# Antibody Fv design against a SUI1 domain-containing protein

The target was a SUI1 domain-containing protein from a Marinimicrobia bacterium.

Target sequence: MEEIPNREQNLRIHLDRKVGGKVLTVIRGYRGTSERLKELGKYLRSSCSTGGSVKNNEILIQGNFREKVRDLLQTKGYQAKLSGG

Starting Fv, with heavy and light chains each numbered sequentially: VH: DVQLQESGPSLVKPSQTLSLTCSVTGDDEEKNEPSWIRKFPGNRLEYMGYVQEDGSSFYNPSLKSRISITRDTSKNQYYLDLNSVTTEDTATYYCANFNGYYWGQGTLVTVSA VL: DIVLTQSPATLSVTPGNSVSLSCRASQSIKVLLHWYQQKSHESPRLLIKYAKIRFSGIPSRFSGSGSGTDFTLSINSVETEDFGMYFCQQLIKNFKTFGGGTKLEIK

All structures and binding changes were computational predictions, not laboratory measurements.

## Heavy Y101->V / light L32->F

Heavy Y101->V / light L32->F was predicted to diminish binding, so the starting design remained the incumbent. Heavy Y101 had hydrogen-bonded to target E67, and light L32 had rested against target S47. The candidate could not be placed reliably on the target, leaving no new contacts to explain the loss.

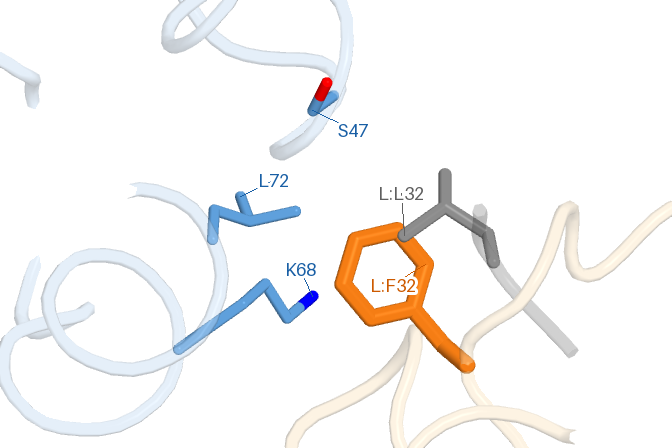
Light L32->F is shown with the old side chain in gray, the new one in orange, and target S47, K68 and L72 in blue. Here and below, any dashes link polar atoms that lie close in one sampled model; a bond that most other predictions lack is treated as absent in the text.

## Heavy F98->K

With heavy F98->K, the Fv was predicted to bind more tightly and became the incumbent. The phenylalanine in CDR-H3 had made no consistent contact, whereas the lysine's long side chain donated a hydrogen bond to the backbone of target N64. The binder also shifted, giving heavy E53 a salt bridge to target R17 and contact with target V23, while light V31 left target T75. The benefit probably reflected both the new bond and the repositioning.

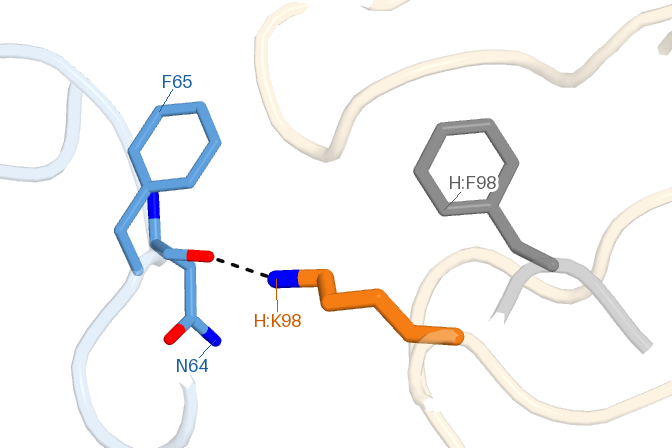
Heavy F98->K is shown beside target N64 and F65.

## Light L91->P

Light L91->P was computed to be unfavorable and was dropped. Either residue made a backbone hydrogen bond from CDR-L3 to target K68. Elsewhere, light V31 regained target T75, but heavy E53 lost target V23 and its hydrogen bond to target N64. Proline's rigidity may have tilted the binder at the heavy chain's expense.

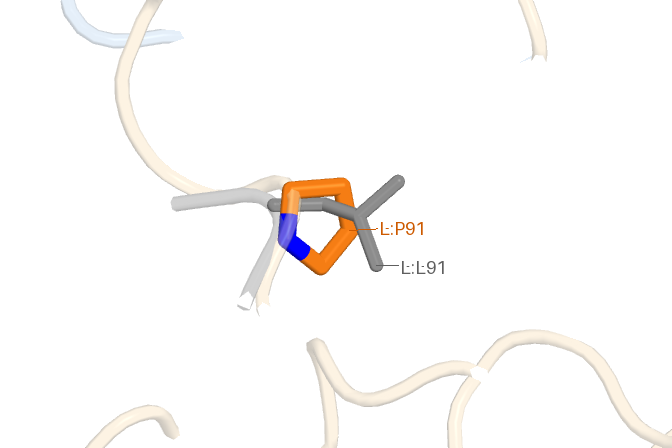
Light L91->P is shown with no target residue near enough to draw.

## Light K30->N

Light K30->N was predicted to destabilize the complex, and the incumbent stood. In CDR-L1, lysine had lain against target Y43 and hydrogen-bonded to target S46 and S47. Asparagine only grazed Y43, suggesting that a short polar side chain could not cover this helical patch.

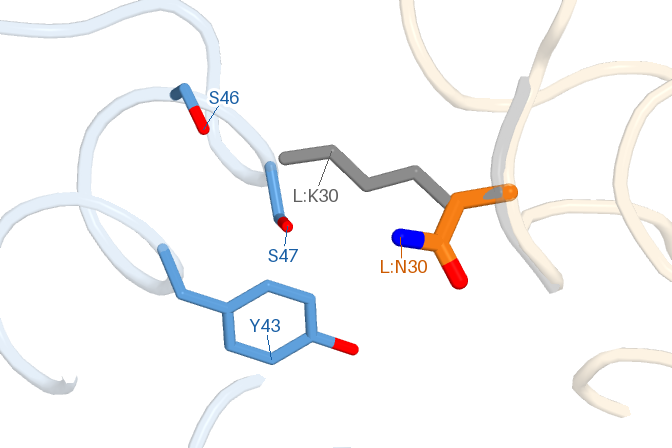
Light K30->N appears with target Y43, S46 and S47.

## Light L32->N / light K93->G

The pair light L32->N / light K93->G was predicted to boost binding and was carried forward. Light position 32 traded leucine's contacts with target S47 and L72 for a hydrogen bond to target K68, a natural donor for an amide oxygen. Light position 93 only brushed target S49 before and after. Light V31 returned to target T75, although heavy Y101 lost a hydrogen bond to target D71. The asparagine offered a plausible explanation, but neither edit was tested alone.

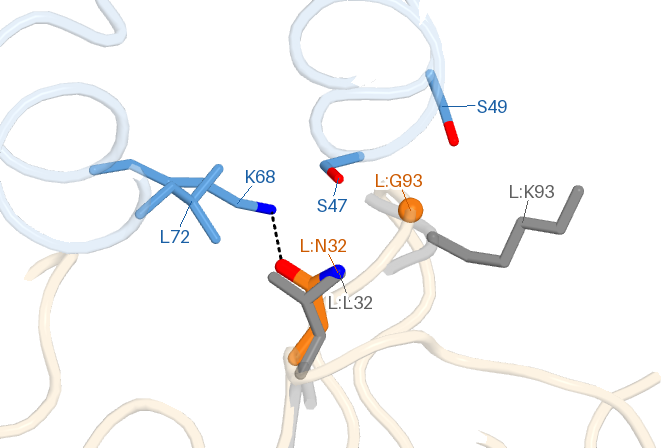
Light L32->N / light K93->G is shown with target S47, S49, K68 and L72.

## Light I92->L

Light I92->L left predicted binding essentially unchanged and was not kept. Both isomers sat against target S47 from CDR-L3. A backbone hydrogen bond to target S49 disappeared, apparently at little cost.

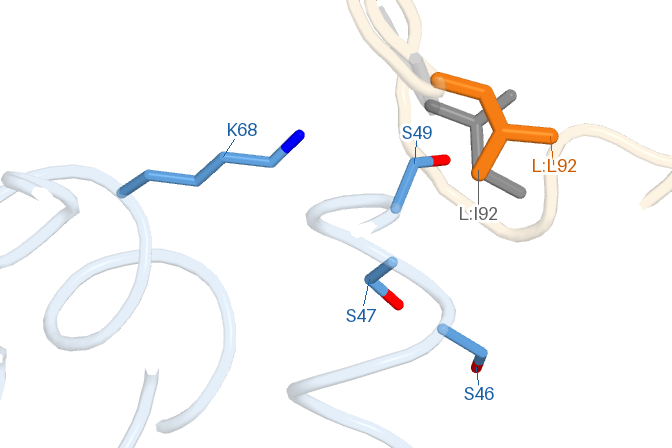
Light I92->L is drawn among target S46, S47, S49 and K68.

## Heavy D54->E

Heavy D54->E was computed to be neutral, so the incumbent stayed. Aspartate in CDR-H2 had just reached target K22. The longer glutamate skimmed target G21, K22 and V23, but engaged none firmly.

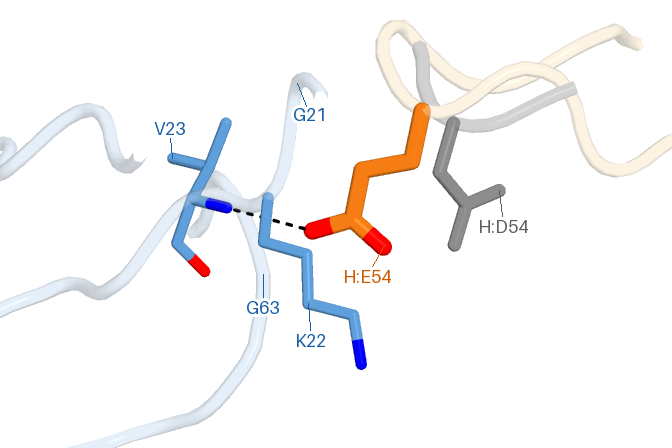
Heavy D54->E is shown near target G21, K22, V23 and G63.

## Light V31->R / light I92->R / light G93->A

The candidate with light V31->R / light I92->R / light G93->A was predicted to bind far more weakly and was discarded. Light V31 had contacted target T75, light I92 had met target S47 and bonded through its backbone to target S49, and light G93 had grazed S49. No reliable binding mode emerged. Two long, charged side chains may have fitted poorly where compact hydrophobic ones had been, though the alanine could also have contributed.

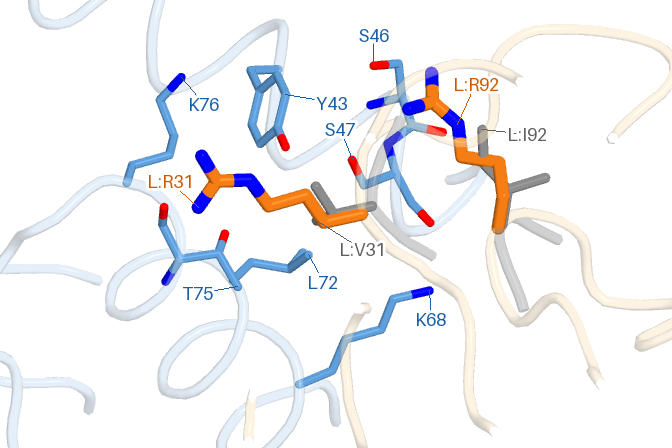
Light V31->R / light I92->R is overlaid on the incumbent's pose, with target residues including S47, K68 and T75.

## Light K30->L / light I53->L

Light K30->L / light I53->L was predicted to stabilize the complex, making this candidate the incumbent. Light L30 gave up lysine's hydrogen bond to target S46 but lay across target Y43, S46 and S47, suggesting that nonpolar coverage suited the patch. In CDR-L2, light L53 kept isoleucine's contacts with target D71, Q74 and T75. Heavy Y101 also recovered its bond to D71. The two edits' contributions were not separated.

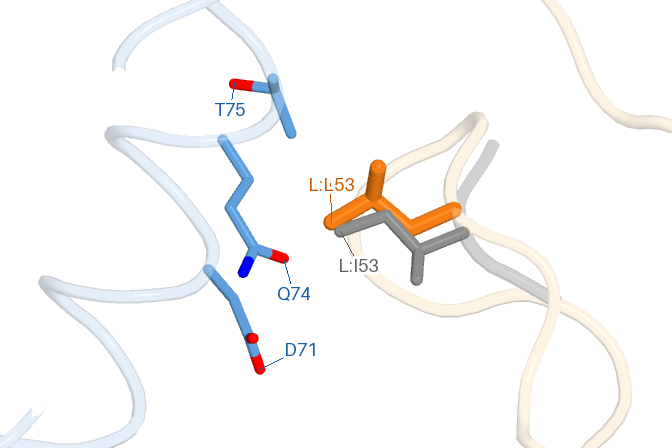
Light I53->L appears beside target D71, Q74 and T75.

## Light N32->G / light K49->R

Light N32->G / light K49->R was computed to be strongly unfavorable and was rejected. Light N32 had touched target S47 and bonded to target K68, while framework residue light K49 had formed a salt bridge with target D71, close to target R70. The new complex was too uncertain to interpret. Losing the amide or putting a bulkier cation near R70 could each have been responsible.

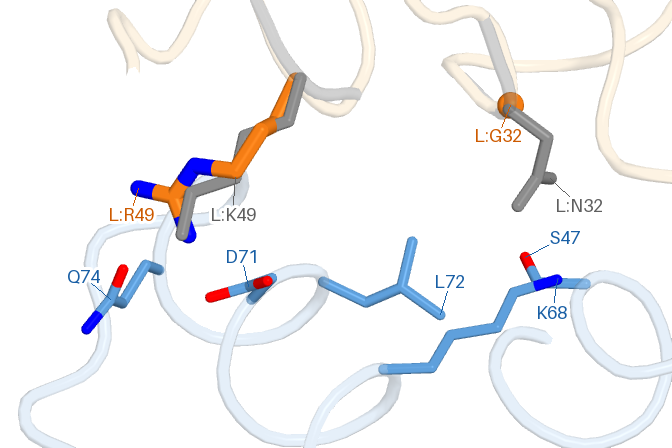
Light N32->G / light K49->R is overlaid on the incumbent's pose, with target S47, K68, D71, L72 and Q74.

## Heavy D54->Y / light N32->Y

Heavy D54->Y / light N32->Y was predicted to diminish binding sharply, and neither edit was kept. Heavy D54 had only brushed target K22, whereas light N32 had engaged target S47 and K68. An aromatic ring may have crowded the latter site, but the candidate gave no dependable structure in which to check this.

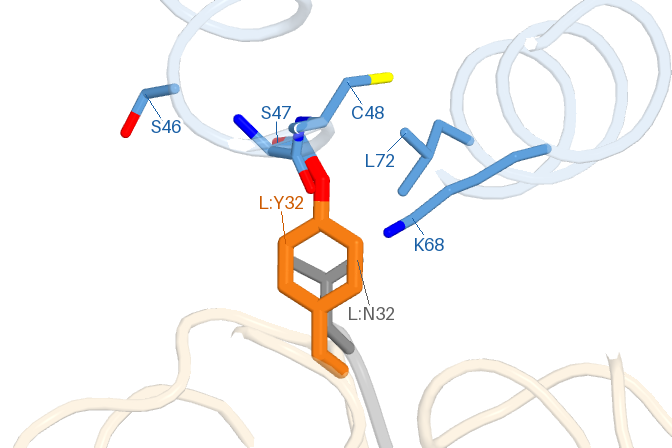
Light N32->Y is shown with target S46, S47, C48, K68 and L72.

## Heavy E29->F / heavy Y101->T

Predicted binding was about level after heavy E29->F / heavy Y101->T, and the incumbent was retained. In CDR-H1, a salt bridge to target R66 gave way to phenylalanine lying against that arginine. Heavy T101 lost tyrosine's hydrogen bond to target D71 and found no replacement. Either the ring offset the losses or those polar contacts mattered little.

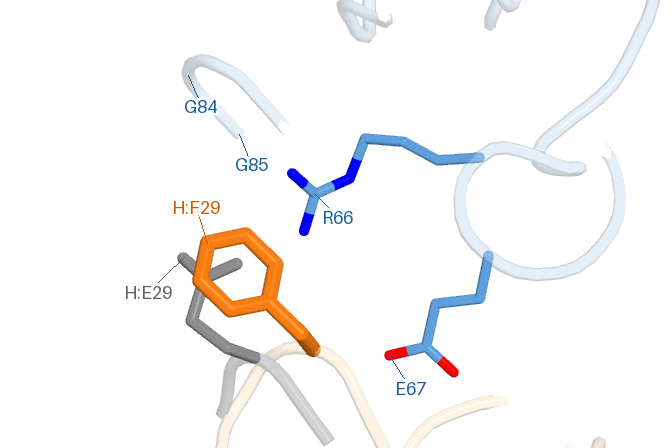
Heavy E29->F is drawn with target R66, E67, G84 and G85.

## Heavy N32->R / heavy D54->E / light K52->I

Together, heavy N32->R / heavy D54->E / light K52->I were computed to be favorable, and all three were carried forward. Heavy E54 now settled against target K22 and V23 and hydrogen-bonded to the V23 backbone. In CDR-L2, light I52 kept contact with target T75 but lost lysine's bond to its backbone. Heavy R32, replacing a residue with no stable contact, sat near the like-charged target R17, and heavy E29 lost its salt bridge to target R66. Because heavy D54->E had been neutral alone, its closer fit probably depended on the accompanying edits or those adopted in between.

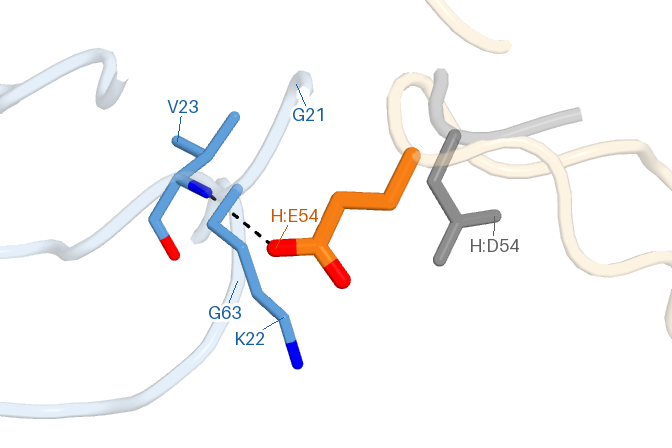
Heavy D54->E appears with target G21, K22, V23 and G63.

## Heavy E54->S / light N32->A

Heavy E54->S / light N32->A was predicted to destabilize the complex and was set aside. Serine lost glutamate's hold on target K22 and V23 and merely skimmed target G21. Alanine lost asparagine's hydrogen bonds to target S47 and K68. Both side chains appeared too short to reach the former partners.

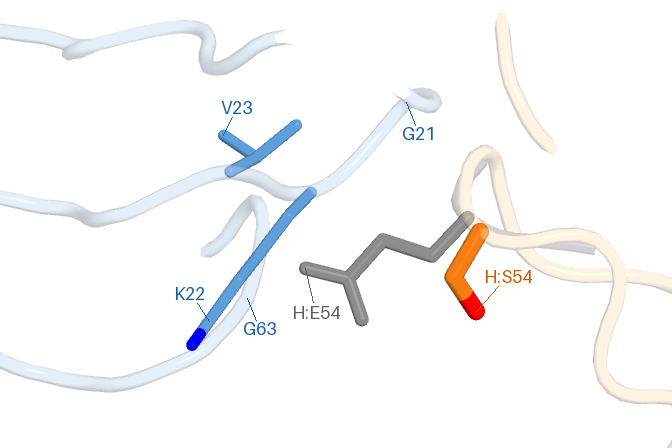
Heavy E54->S is shown near target G21, K22, V23 and G63.

## Heavy K98->G / light L30->H

With heavy K98->G / light L30->H, the candidate was predicted to bind more weakly and was not adopted. Glycine removed the hydrogen bond to the target N64 backbone, and heavy E54 lost contact with target K22. Histidine preserved the contacts with target Y43 and S47 and added a bond to target S46. This pointed toward the missing lysine as the cause, without isolating it.

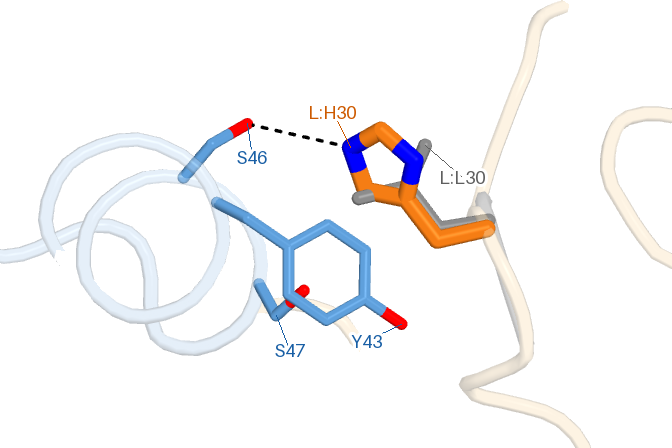
Light L30->H is drawn beside target Y43, S46 and S47.

## Heavy Y101->N / light L53->Y

Heavy Y101->N / light L53->Y was computed to be unfavorable, leaving the incumbent in place. Heavy N101 did not keep the hydrogen bond to target D71. Light Y53 met target Q74 and T75 and bonded to the Q74 backbone, but gave up leucine's contact with D71. Light K49 also fitted less closely against D71, so the combined loosening around that aspartate may have outweighed the new bond.

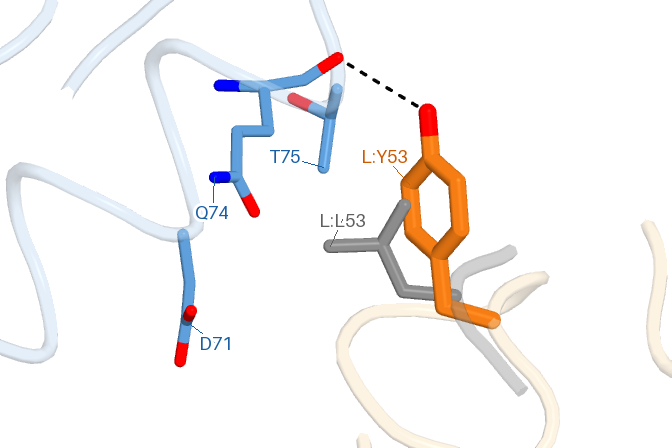
Light L53->Y appears with target D71, Q74 and T75.

## Heavy N99->K

Heavy N99->K was predicted to diminish binding and was dropped. This CDR-H3 position exchanged a hydrogen bond to target E67 for a salt bridge and close contact. However, heavy E53 lost its links to target R17 and N64, and heavy E54 lost target K22. Accommodating the longer side chain seemed to cost CDR-H2 more than the charge pair returned.

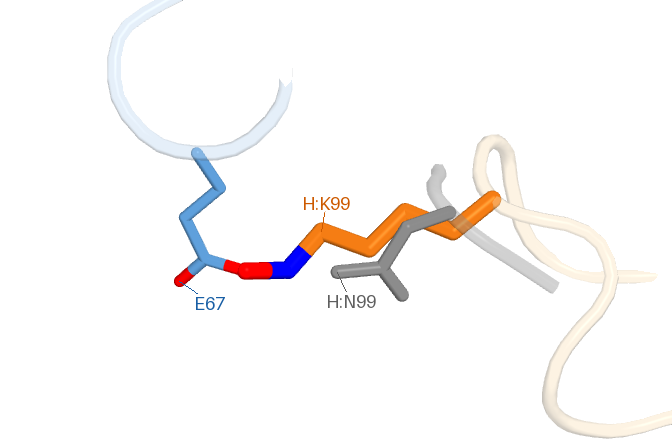
Heavy N99->K is shown with target E67.

## Heavy K98->Y / heavy N99->R / light Y50->W

Heavy K98->Y / heavy N99->R / light Y50->W was predicted to destabilize the complex and was rejected. Heavy Y98 lost the bond to the target N64 backbone and only grazed target E67. Heavy R99 formed a salt bridge with E67 but approached the positive target R70. In CDR-L2, light W50 kept target K68 and D71 and added a bond to D71, while losing target L72. The new polar contacts apparently did not cover the losses, and no single edit could be blamed.

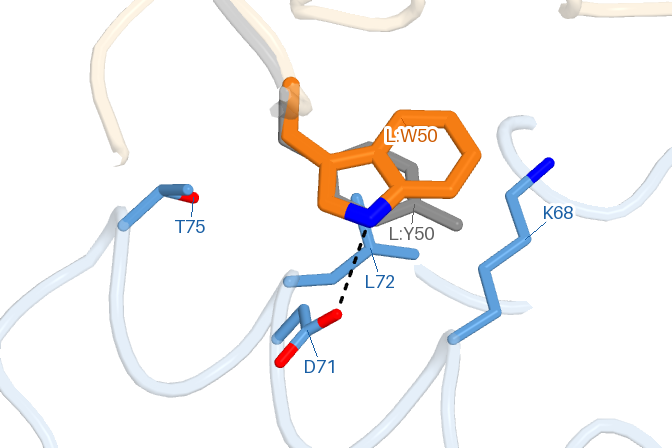
Light Y50->W is drawn among target K68, D71, L72 and T75.

## Heavy N32->R / D54->E / F98->K with light K30->L / L32->N / K52->I / I53->L / K93->G

The last incumbent, carrying these edits, was the best design overall. It was predicted to bind far more tightly than the starting Fv, with a confidently modelled interface.

Final Fv: VH: DVQLQESGPSLVKPSQTLSLTCSVTGDDEEKREPSWIRKFPGNRLEYMGYVQEEGSSFYNPSLKSRISITRDTSKNQYYLDLNSVTTEDTATYYCANKNGYYWGQGTLVTVSA VL: DIVLTQSPATLSVTPGNSVSLSCRASQSILVNLHWYQQKSHESPRLLIKYAILRFSGIPSRFSGSGSGTDFTLSINSVETEDFGMYFCQQLIGNFKTFGGGTKLEIK

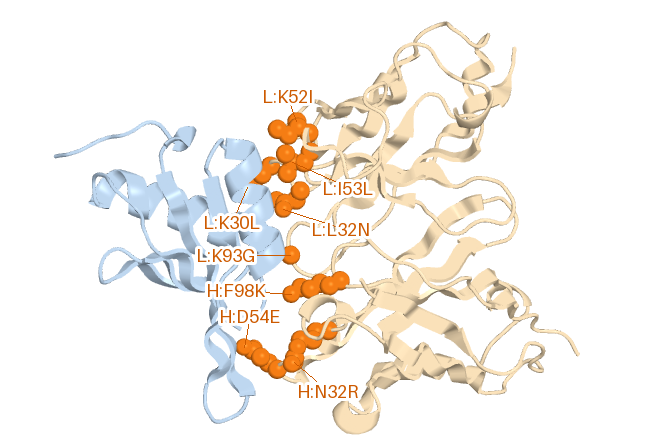
The final complex is shown with the target in pale blue, the binder in pale orange, and side chains that differ from the start as orange spheres.

## What the predictions favored

On the heavy chain, the predictions favored polar side chains able to reach the target's strands and its N64 loop. Lysine at heavy 98, bonded to the N64 backbone, was the only gain traced to a single edit. Heavy E29 and E53 paired with target R17, and heavy E54 held target K22 and V23, though only in the later background. At heavy 99, asparagine was preferred over a long cation facing target E67.

On the light chain, they favored moderately sized side chains along the target's helices. Aliphatic residues at light 30 and 92 covered the patch around target Y43 and S47, while those at light 31, 52 and 53 surrounded target T75. Asparagine at light 32 bridged target S47 and K68. Target D71 was held by light K49, Y50 and L53 and by heavy Y101, although that last bond was dispensable in one candidate.

The predictions argued against asparagine at light 30 and proline at light 91. Candidates with a tiny or aromatic residue at light 32, arginines at light 31 and 92, or a replacement for heavy K98 also fared worse, always alongside other edits. An added salt bridge or hydrogen bond often failed to improve predicted binding when established contacts around target N64, K22 or D71 were lost with it.